Scientist: What kind of surface does the binder cover on this DinB family protein? Here are the starting sequences.

Target: MSEKSDLLRHFLASIAYHATKAIKDAPGCYQELDIGKGVRTPREILHHITGVLSYAHSFYEHYDTTYFEDKPWDGEVKHFYETLANLDRSLSEKRQGEVTEEQLLQGPLSDSMAHIGQLLMLRRLAGSPVPSENFIYADIRRGVVGPDQPEPVAPDEKP

Starting binder, a 74-residue minibinder: SEIDRRIARTEDKIKDAKEDLAKAEENAAKVRAAAGGDDEDEEVIEADEAVDRASGRLGRLMFRLEELEEERKQ

Here is the predicted structure of the unmutated complex.
Amino acid sequence: MSEKSDLLRHFLASIAYHATKAIKDAPGCYQELDIGKGVRTPREILHHITGVLSYAHSFYEHYDTTYFEDKPWDGEVKHFYETLANLDRSLSEKRQGEVTEEQLLQGPLSDSMAHIGQLLMLRRLAGSPVPSENFIYADIRRGVVGPDQPEPVAPDEKP
Amino acid sequence: SEIDRRIARTEDKIKDAKEDLAKAEENAAKVRAAAGGDDEDEEVIEADEAVDRASGRLGRLMFRLEELEEERKQ
């Protein structure tokens, strides 16, 4: 496993950590919050993030057609973590990729993180803001890409 | 419109990718039969990998189509 693949897997763990902050303890009204102006609901944004990660994973294995099935929030959450785990496993197994690690980082992985920022913003608009933290100290570990994420090491009181 | 033309081109590529996938699947079935159903045969493994690549390409095109359709909606 190359140093670049190790770094990408750490970034996948960071995606899991940040996304879990948006998902965990979200109120029921959050899932379908529609603020208008063409803004996707949180469920639609999470669906899109999974699509971006599925796109990345498709360079390593067969395509998972269940992505195109419309799912309620709990199904989208489950599929997000499954897709993230599948991509992490492909990177850990030194599979021949059709794209470079840089392309994965700059494209689908960065795109996923940008959309997670949208999920976090919508938590505030739903009246359930996620507390800030200093992420340089967060206990983010390569291979830990599931919903069971550690508590913040350096929580902030300012958002 | 430009977005409609991009959608149409992507739909054409999807049609071609579906045909490519079907051919890869047909070839994999043929190779597996010739190997007596041996999933560990090297030619079977190669044929199954070709199916995976064709499936991946189709899926990526379908994702691009979904993105274009969302862009048109805005």

Colleague: It covers part of a target helix and the neighbouring loops, a patch rich in aromatic side chains with some charged ones around it. The structures and outcomes here all come from computation, with nothing measured in the lab.

The binder uses its second helix. Its Phe63 lies against the target's Gly51, Val52, Tyr55 and Tyr67, while its Arg60 reaches the target's Tyr55, Ser58, Phe59 and Glu98. Each round changes the running best and is compared with it.

Scientist: What happens with the binder swap Met62→Arg?

Colleague: It is predicted to be helpful, and becomes the running best. The methionine rests on the target's Phe68, and so does the arginine, whose long stem can lie on a ring while its charged tip stays in water. The binder's Glu66 stops packing against the target's Tyr67. These contacts offer no clear reason for the gain.

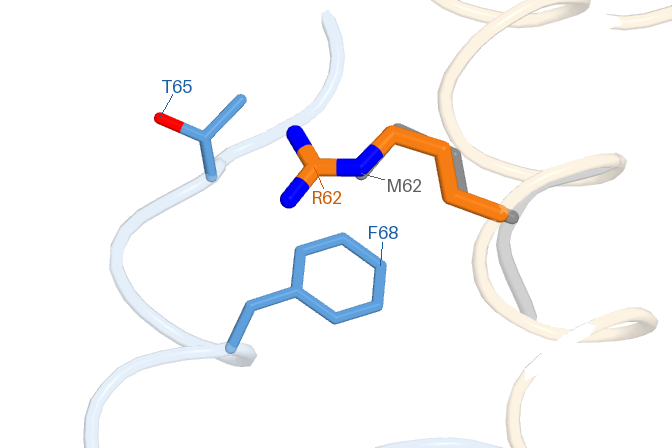
Met62→Arg near the target's Thr65 and Phe68, with the old side chain gray, the new one orange and target residues blue. Dashes in these pictures mark polar contacts in a single prediction; the text follows the consensus of the predictions, so the two can differ.

Scientist: And Arg5→Glu/Asp52→Thr/Glu66→Lys?

Colleague: Together they are predicted to be helpful, so all three carry forward. Binder position 5, in the first helix, has no lasting target contact either way. Asp52 touches the target's Glu61 and His62, whereas Thr52 touches only Glu61, and losing an acid beside an acid may ease repulsion. Lys66 trades the glutamate's hydrogen bond to the target's Tyr67 for packing on Phe68. The binder's Glu70 also gains a salt bridge to the target's Arg40. No single swap can be given the credit.

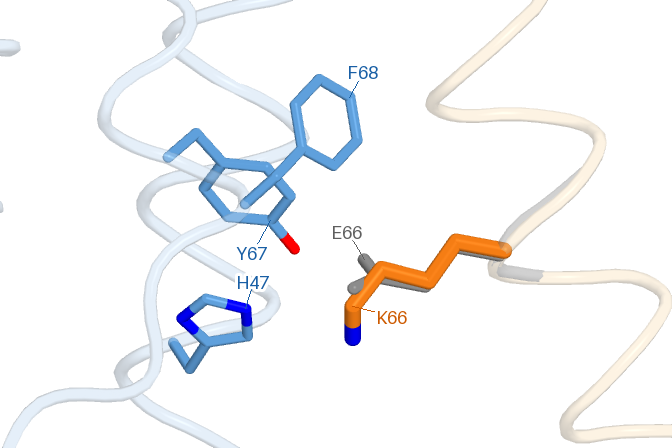
Glu66→Lys with the target's His47, Tyr67 and Phe68.

Scientist: How does Phe63→Ile fare?

Colleague: That swap is predicted to be very harmful. The binder's phenylalanine lies over the target's Gly51, where the absence of a side chain leaves room for a ring among Val52, Tyr55 and Tyr67. Isoleucine keeps Tyr55 but otherwise meets the target's Ser54, Tyr63 and Phe68. The binder's Lys66 picks up the target's His47, and the Glu70 salt bridge disappears. A short, branched side chain probably cannot fill the same space.

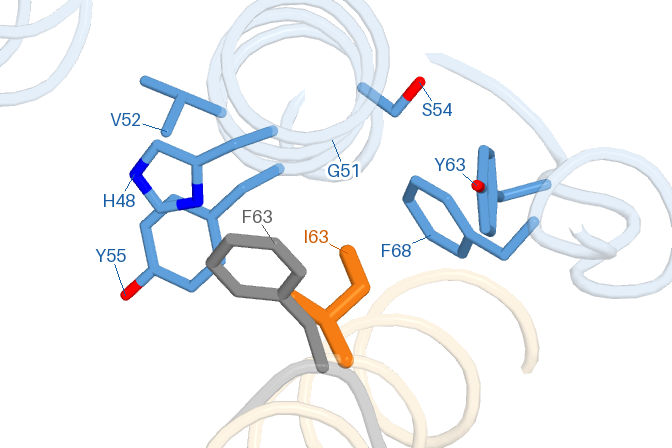
Phe63→Ile among target residues including Gly51, Val52, Ser54, Tyr55 and Phe68.

Scientist: What about Phe63→Val?

Colleague: It too is predicted to be very harmful, and the binder has no reliable placement on the target. Valine is smaller still and presumably leaves the space over the target's Gly51 unfilled. Being hydrophobic seems insufficient here.

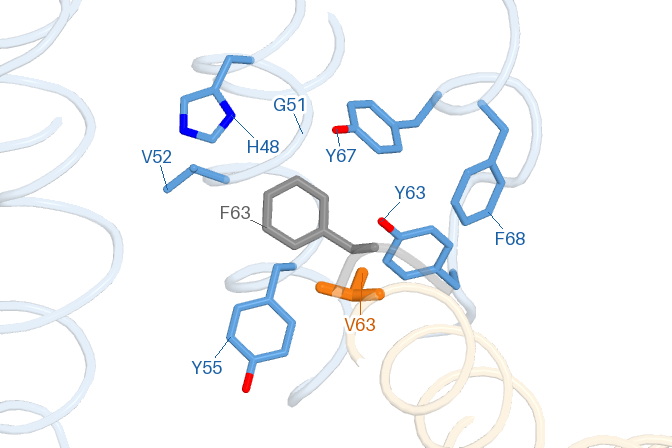
Phe63→Val with the target's Gly51, Val52, Tyr55 and Tyr67.

Scientist: What comes of Arg53→Ile/Phe63→Met/Glu70→Pro?

Colleague: The combination is predicted to be severely harmful, leaving no dependable pose. It replaces the binder's Arg53, which touches the target's Glu98, along with the Phe63 ring and the acid that pairs with the target's Arg40. Methionine lacks a flat face, and proline tends to disrupt helices, but the blame cannot be divided.

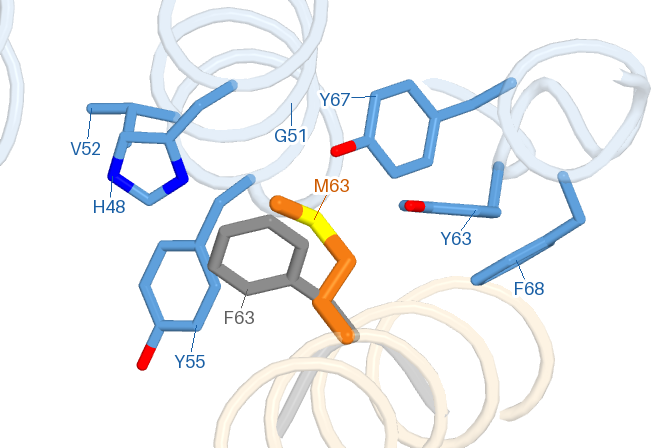
Phe63→Met, with the variant laid onto the earlier design's pose, near the target's Gly51, Val52, Tyr55 and Tyr67.

Scientist: And Arg60→Gln?

Colleague: On its own, that is predicted to be very harmful. The binder's arginine lies against the target's Tyr55 and Phe59 and hydrogen-bonds to both the backbone and side chain of Ser58. With glutamine, the complex cannot be placed with confidence. Glutamine can make hydrogen bonds, but it is shorter and uncharged, so it probably cannot do all these jobs near the target's acidic Glu98.

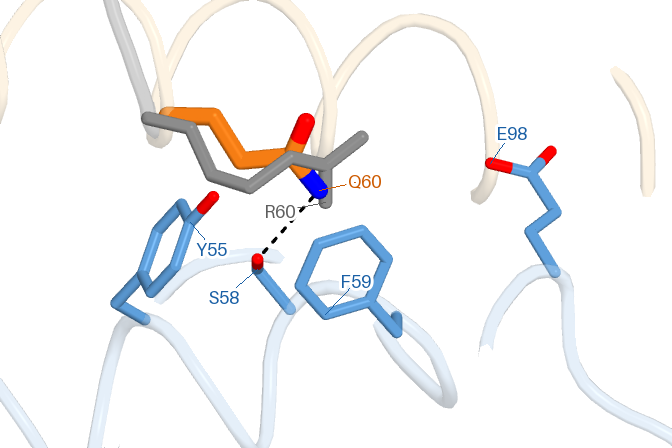
Arg60→Gln with the target's Tyr55, Ser58, Phe59 and Glu98.

Scientist: What does Glu67→Lys do?

Colleague: It is predicted to be harmful, though less so than the Arg60 swap. The binder's Glu67 forms a salt bridge with the target's Arg40 and a hydrogen bond with His48. Lysine merely rests on His48. Elsewhere, the binder's Thr52 and Lys66 gain the target's His62 and Tyr67, respectively, while Arg53 loses Glu98. Bringing a positive charge near Arg40 is a plausible cause.

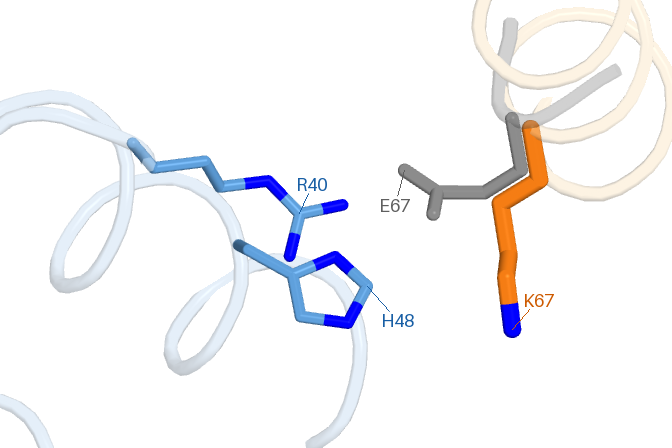
Glu67→Lys beside the target's Arg40 and His48.

Scientist: How about Phe63→Trp?

Colleague: Tryptophan is predicted to be very harmful. It keeps the target's Tyr55 but exchanges Gly51, Val52 and Tyr67 for Tyr63 and Phe68. The binder's Ser55 loses its hydrogen bond to the target's His62, and Glu67 loses its links to Arg40 and His48. The larger ring system seems to fit poorly and disturb its neighbours.

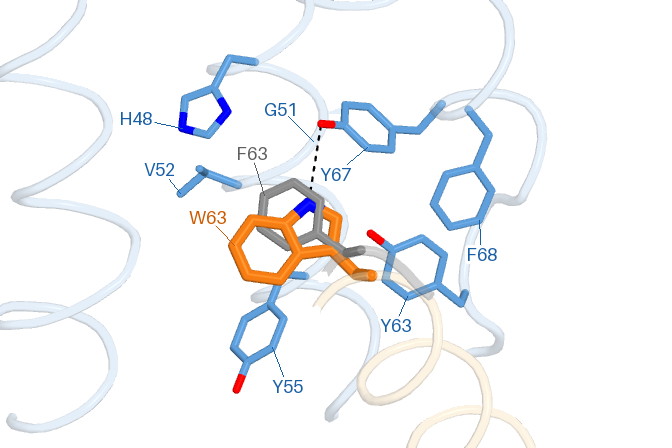
Phe63→Trp among the target's Gly51, Val52, Tyr55, Tyr63, Tyr67 and Phe68.

Scientist: And Thr52→Arg?

Colleague: This one is predicted to be harmless but no real improvement, so Thr52 stays. Arginine keeps the contact with the target's Glu61 and adds His62, while the binder's Ser55 loses its hydrogen bond to that histidine. No salt bridge to Glu61 appears, and the gain and loss may simply cancel.

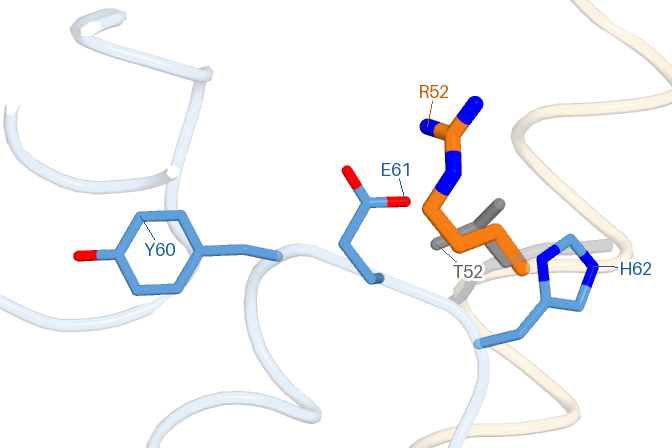
Thr52→Arg near the target's Tyr60, Glu61 and His62.

Scientist: What is the result of Glu70→Gln?

Colleague: Little changes: it is predicted to be harmless, and the running best keeps Glu70. The salt bridge to the target's Arg40 gives way to a glancing contact. That pairing apparently adds little, as is common for charges exposed to water.

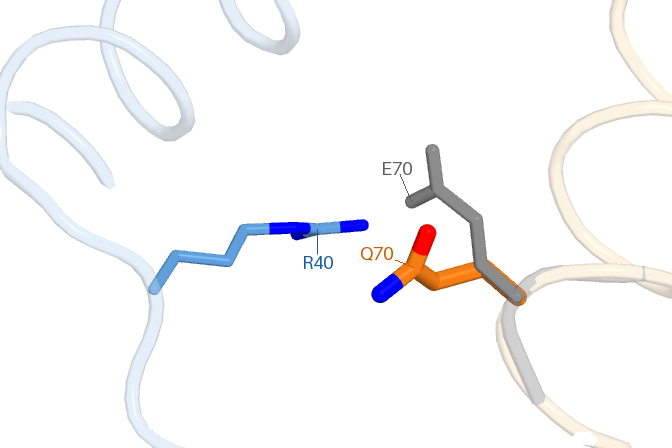
Glu70→Gln beside the target's Arg40.

Scientist: And Glu67→Asn?

Colleague: Asparagine is predicted to be helpful and joins the running best. It only grazes the target's Arg40 and His48, giving up the glutamate's salt bridge and hydrogen bond. Meanwhile the binder's Phe63 gains the target's His48, and Lys66 gains Tyr67. A shorter, neutral residue may let those neighbours settle in. That also suggests lysine's trouble at this position lies in its charge or length, more than in the lost salt bridge.

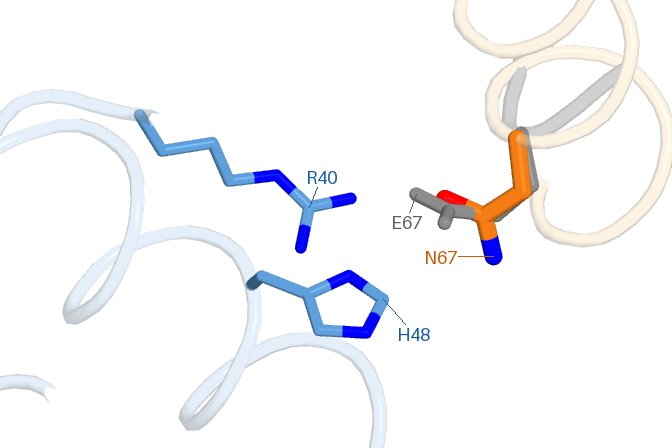
Glu67→Asn beside the target's Arg40 and His48.

Scientist: What about Phe63→Tyr?

Colleague: It is predicted to be very harmful. The ring still meets the target's Gly51 and Tyr55, but leaves His48, Val52 and Tyr67 for Tyr63 and Phe68. The binder's Arg60 adds packing on the target's Ser58, yet Lys66 loses Tyr67 and Glu70 loses Arg40. Tyrosine adds only a hydroxyl, so the site probably lacks room or a hydrogen-bond partner for it.

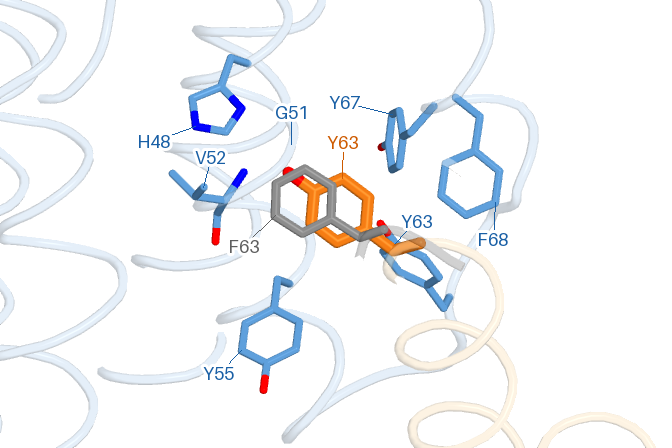
Phe63→Tyr among the target's His48, Gly51, Val52, Tyr55, Tyr63, Tyr67 and Phe68.

Scientist: How does Arg62→Tyr/Phe63→His/Glu70→Asp turn out?

Colleague: The set is predicted to be severely harmful, with no trustworthy pose. It changes the binder residue resting on the target's Phe68, puts a smaller, polar ring at position 63, and shortens the acid facing the target's Arg40. Earlier rounds make the histidine a suspect, but this one does not isolate it.

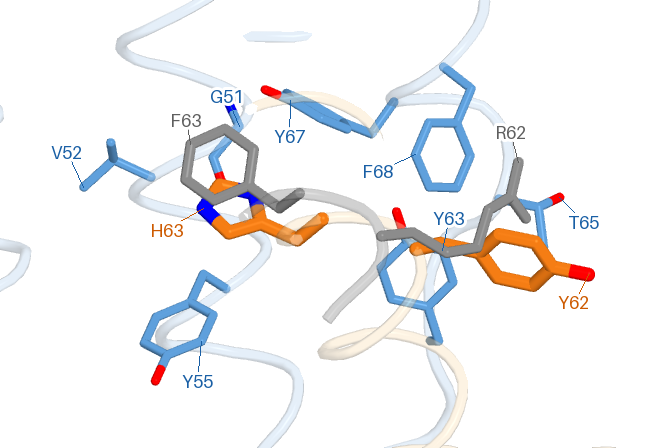
Phe63→His and Arg62→Tyr near the target's Gly51, Val52, Tyr55, Tyr67 and Phe68.

Scientist: And Gly59→Leu?

Colleague: Leucine there is predicted to be very harmful. The binder's glycine only brushes the target's Tyr63 and Phe68. Leucine packs against both, but the binder's Ser55 loses its hydrogen bond to the backbone of that tyrosine. The added bulk probably holds the helix away from the target, so extra packing need not mean a better fit.

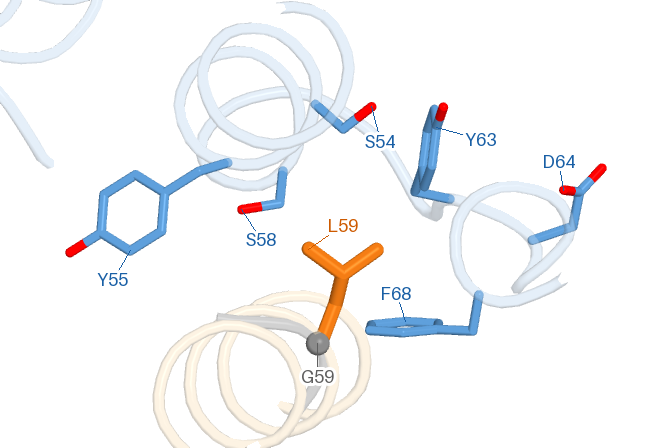
Gly59→Leu near the target's Tyr55, Ser58, Tyr63 and Phe68.

Scientist: What happens with Arg62→Met?

Colleague: Restoring the starting residue is predicted to be harmless, with no clear gain, so Arg62 remains. Both side chains rest on the target's Phe68. Arginine's advantage in the first round evidently depends on the surrounding sequence, and the contacts don't show why.

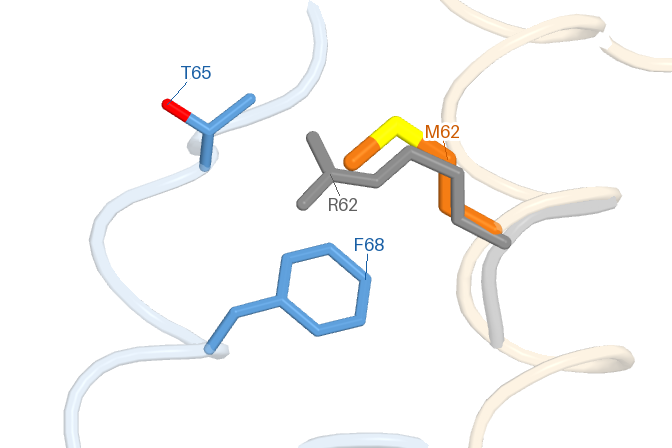
Arg62→Met near the target's Thr65 and Phe68.

Scientist: And Phe63→Trp, now with Asn67 in the binder?

Colleague: Once again it is predicted to be very harmful. This time tryptophan keeps the target's His48, Gly51 and Tyr55 and adds Phe68, but it still misses Val52 and Tyr67. The binder's Lys66 loses Tyr67 too. The shorter neighbour apparently doesn't make enough room.

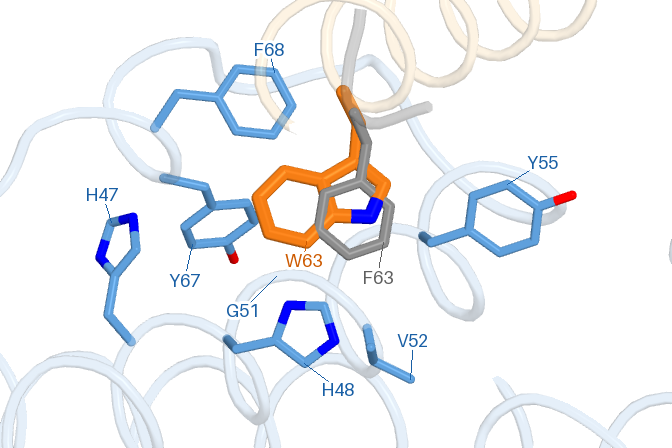
Phe63→Trp among the target's His48, Gly51, Val52, Tyr55, Tyr67 and Phe68.

Scientist: What about Gly56→Asn/Arg60→Phe/Arg62→Ile?

Colleague: Together they are predicted to be very harmful, and no convincing pose emerges. The binder's Gly56 sits close to the target's Ser58 and Tyr63, where asparagine may crowd. Phenylalanine cannot reproduce Arg60's hydrogen bonds to the target's Ser58 or its salt bridge to Glu98, and isoleucine has less reach toward Phe68. Losing Arg60 could be enough, judging by the glutamine swap, but the effects aren't separated.

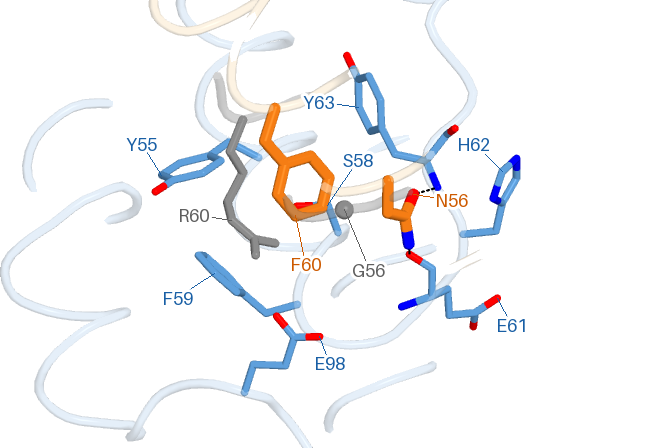
Arg60→Phe and Gly56→Asn near the target's Tyr55, Ser58, Phe59, Tyr63 and Glu98.

Scientist: Which design is best overall?

Colleague: The one carrying Arg5→Glu/Asp52→Thr/Met62→Arg/Glu66→Lys/Glu67→Asn. It is predicted to be far better than the start, and its interface is modelled with confidence.

Its sequence is: SEIDERIARTEDKIKDAKEDLAKAEENAAKVRAAAGGDDEDEEVIEADEAVTRASGRLGRLRFRLKNLEEERKQ

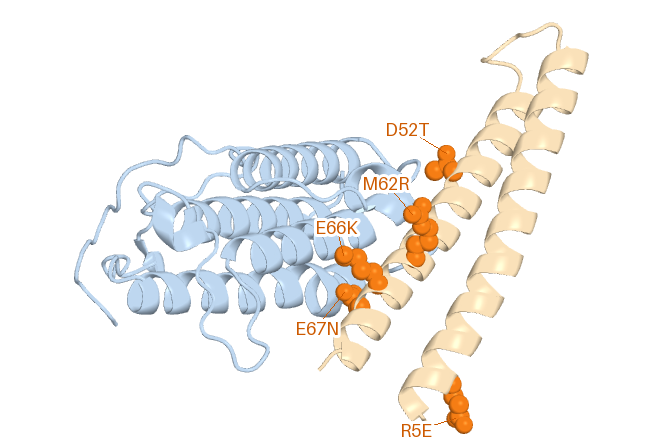
The whole final complex, with the target pale blue, the binder pale orange and the side chains that differ from the start as orange spheres.

Scientist: So what does this target want from a binder?

Colleague: The predictions favor a helix anchored by Phe63 and Arg60. Phenylalanine fits over the target's Gly51, among His48, Val52, Tyr55 and Tyr67, where smaller, larger and more polar replacements all do badly. Arginine combines packing on the target's Tyr55 and Phe59 with hydrogen bonds to Ser58 and a salt bridge to Glu98.

Around those anchors, they favor glycine at binder position 59, which seems to let Ser55 hydrogen-bond to the backbone of the target's Tyr63, and a short, neutral asparagine at 67. Long side chains at 62 and 66 cover the target's Phe68 and Tyr67. There is some latitude: arginine or methionine at 62, threonine or arginine at 52, and glutamate or glutamine at 70. What the predictions argue against is replacing either anchor, adding bulk at 59, or putting lysine at 67 near the target's Arg40.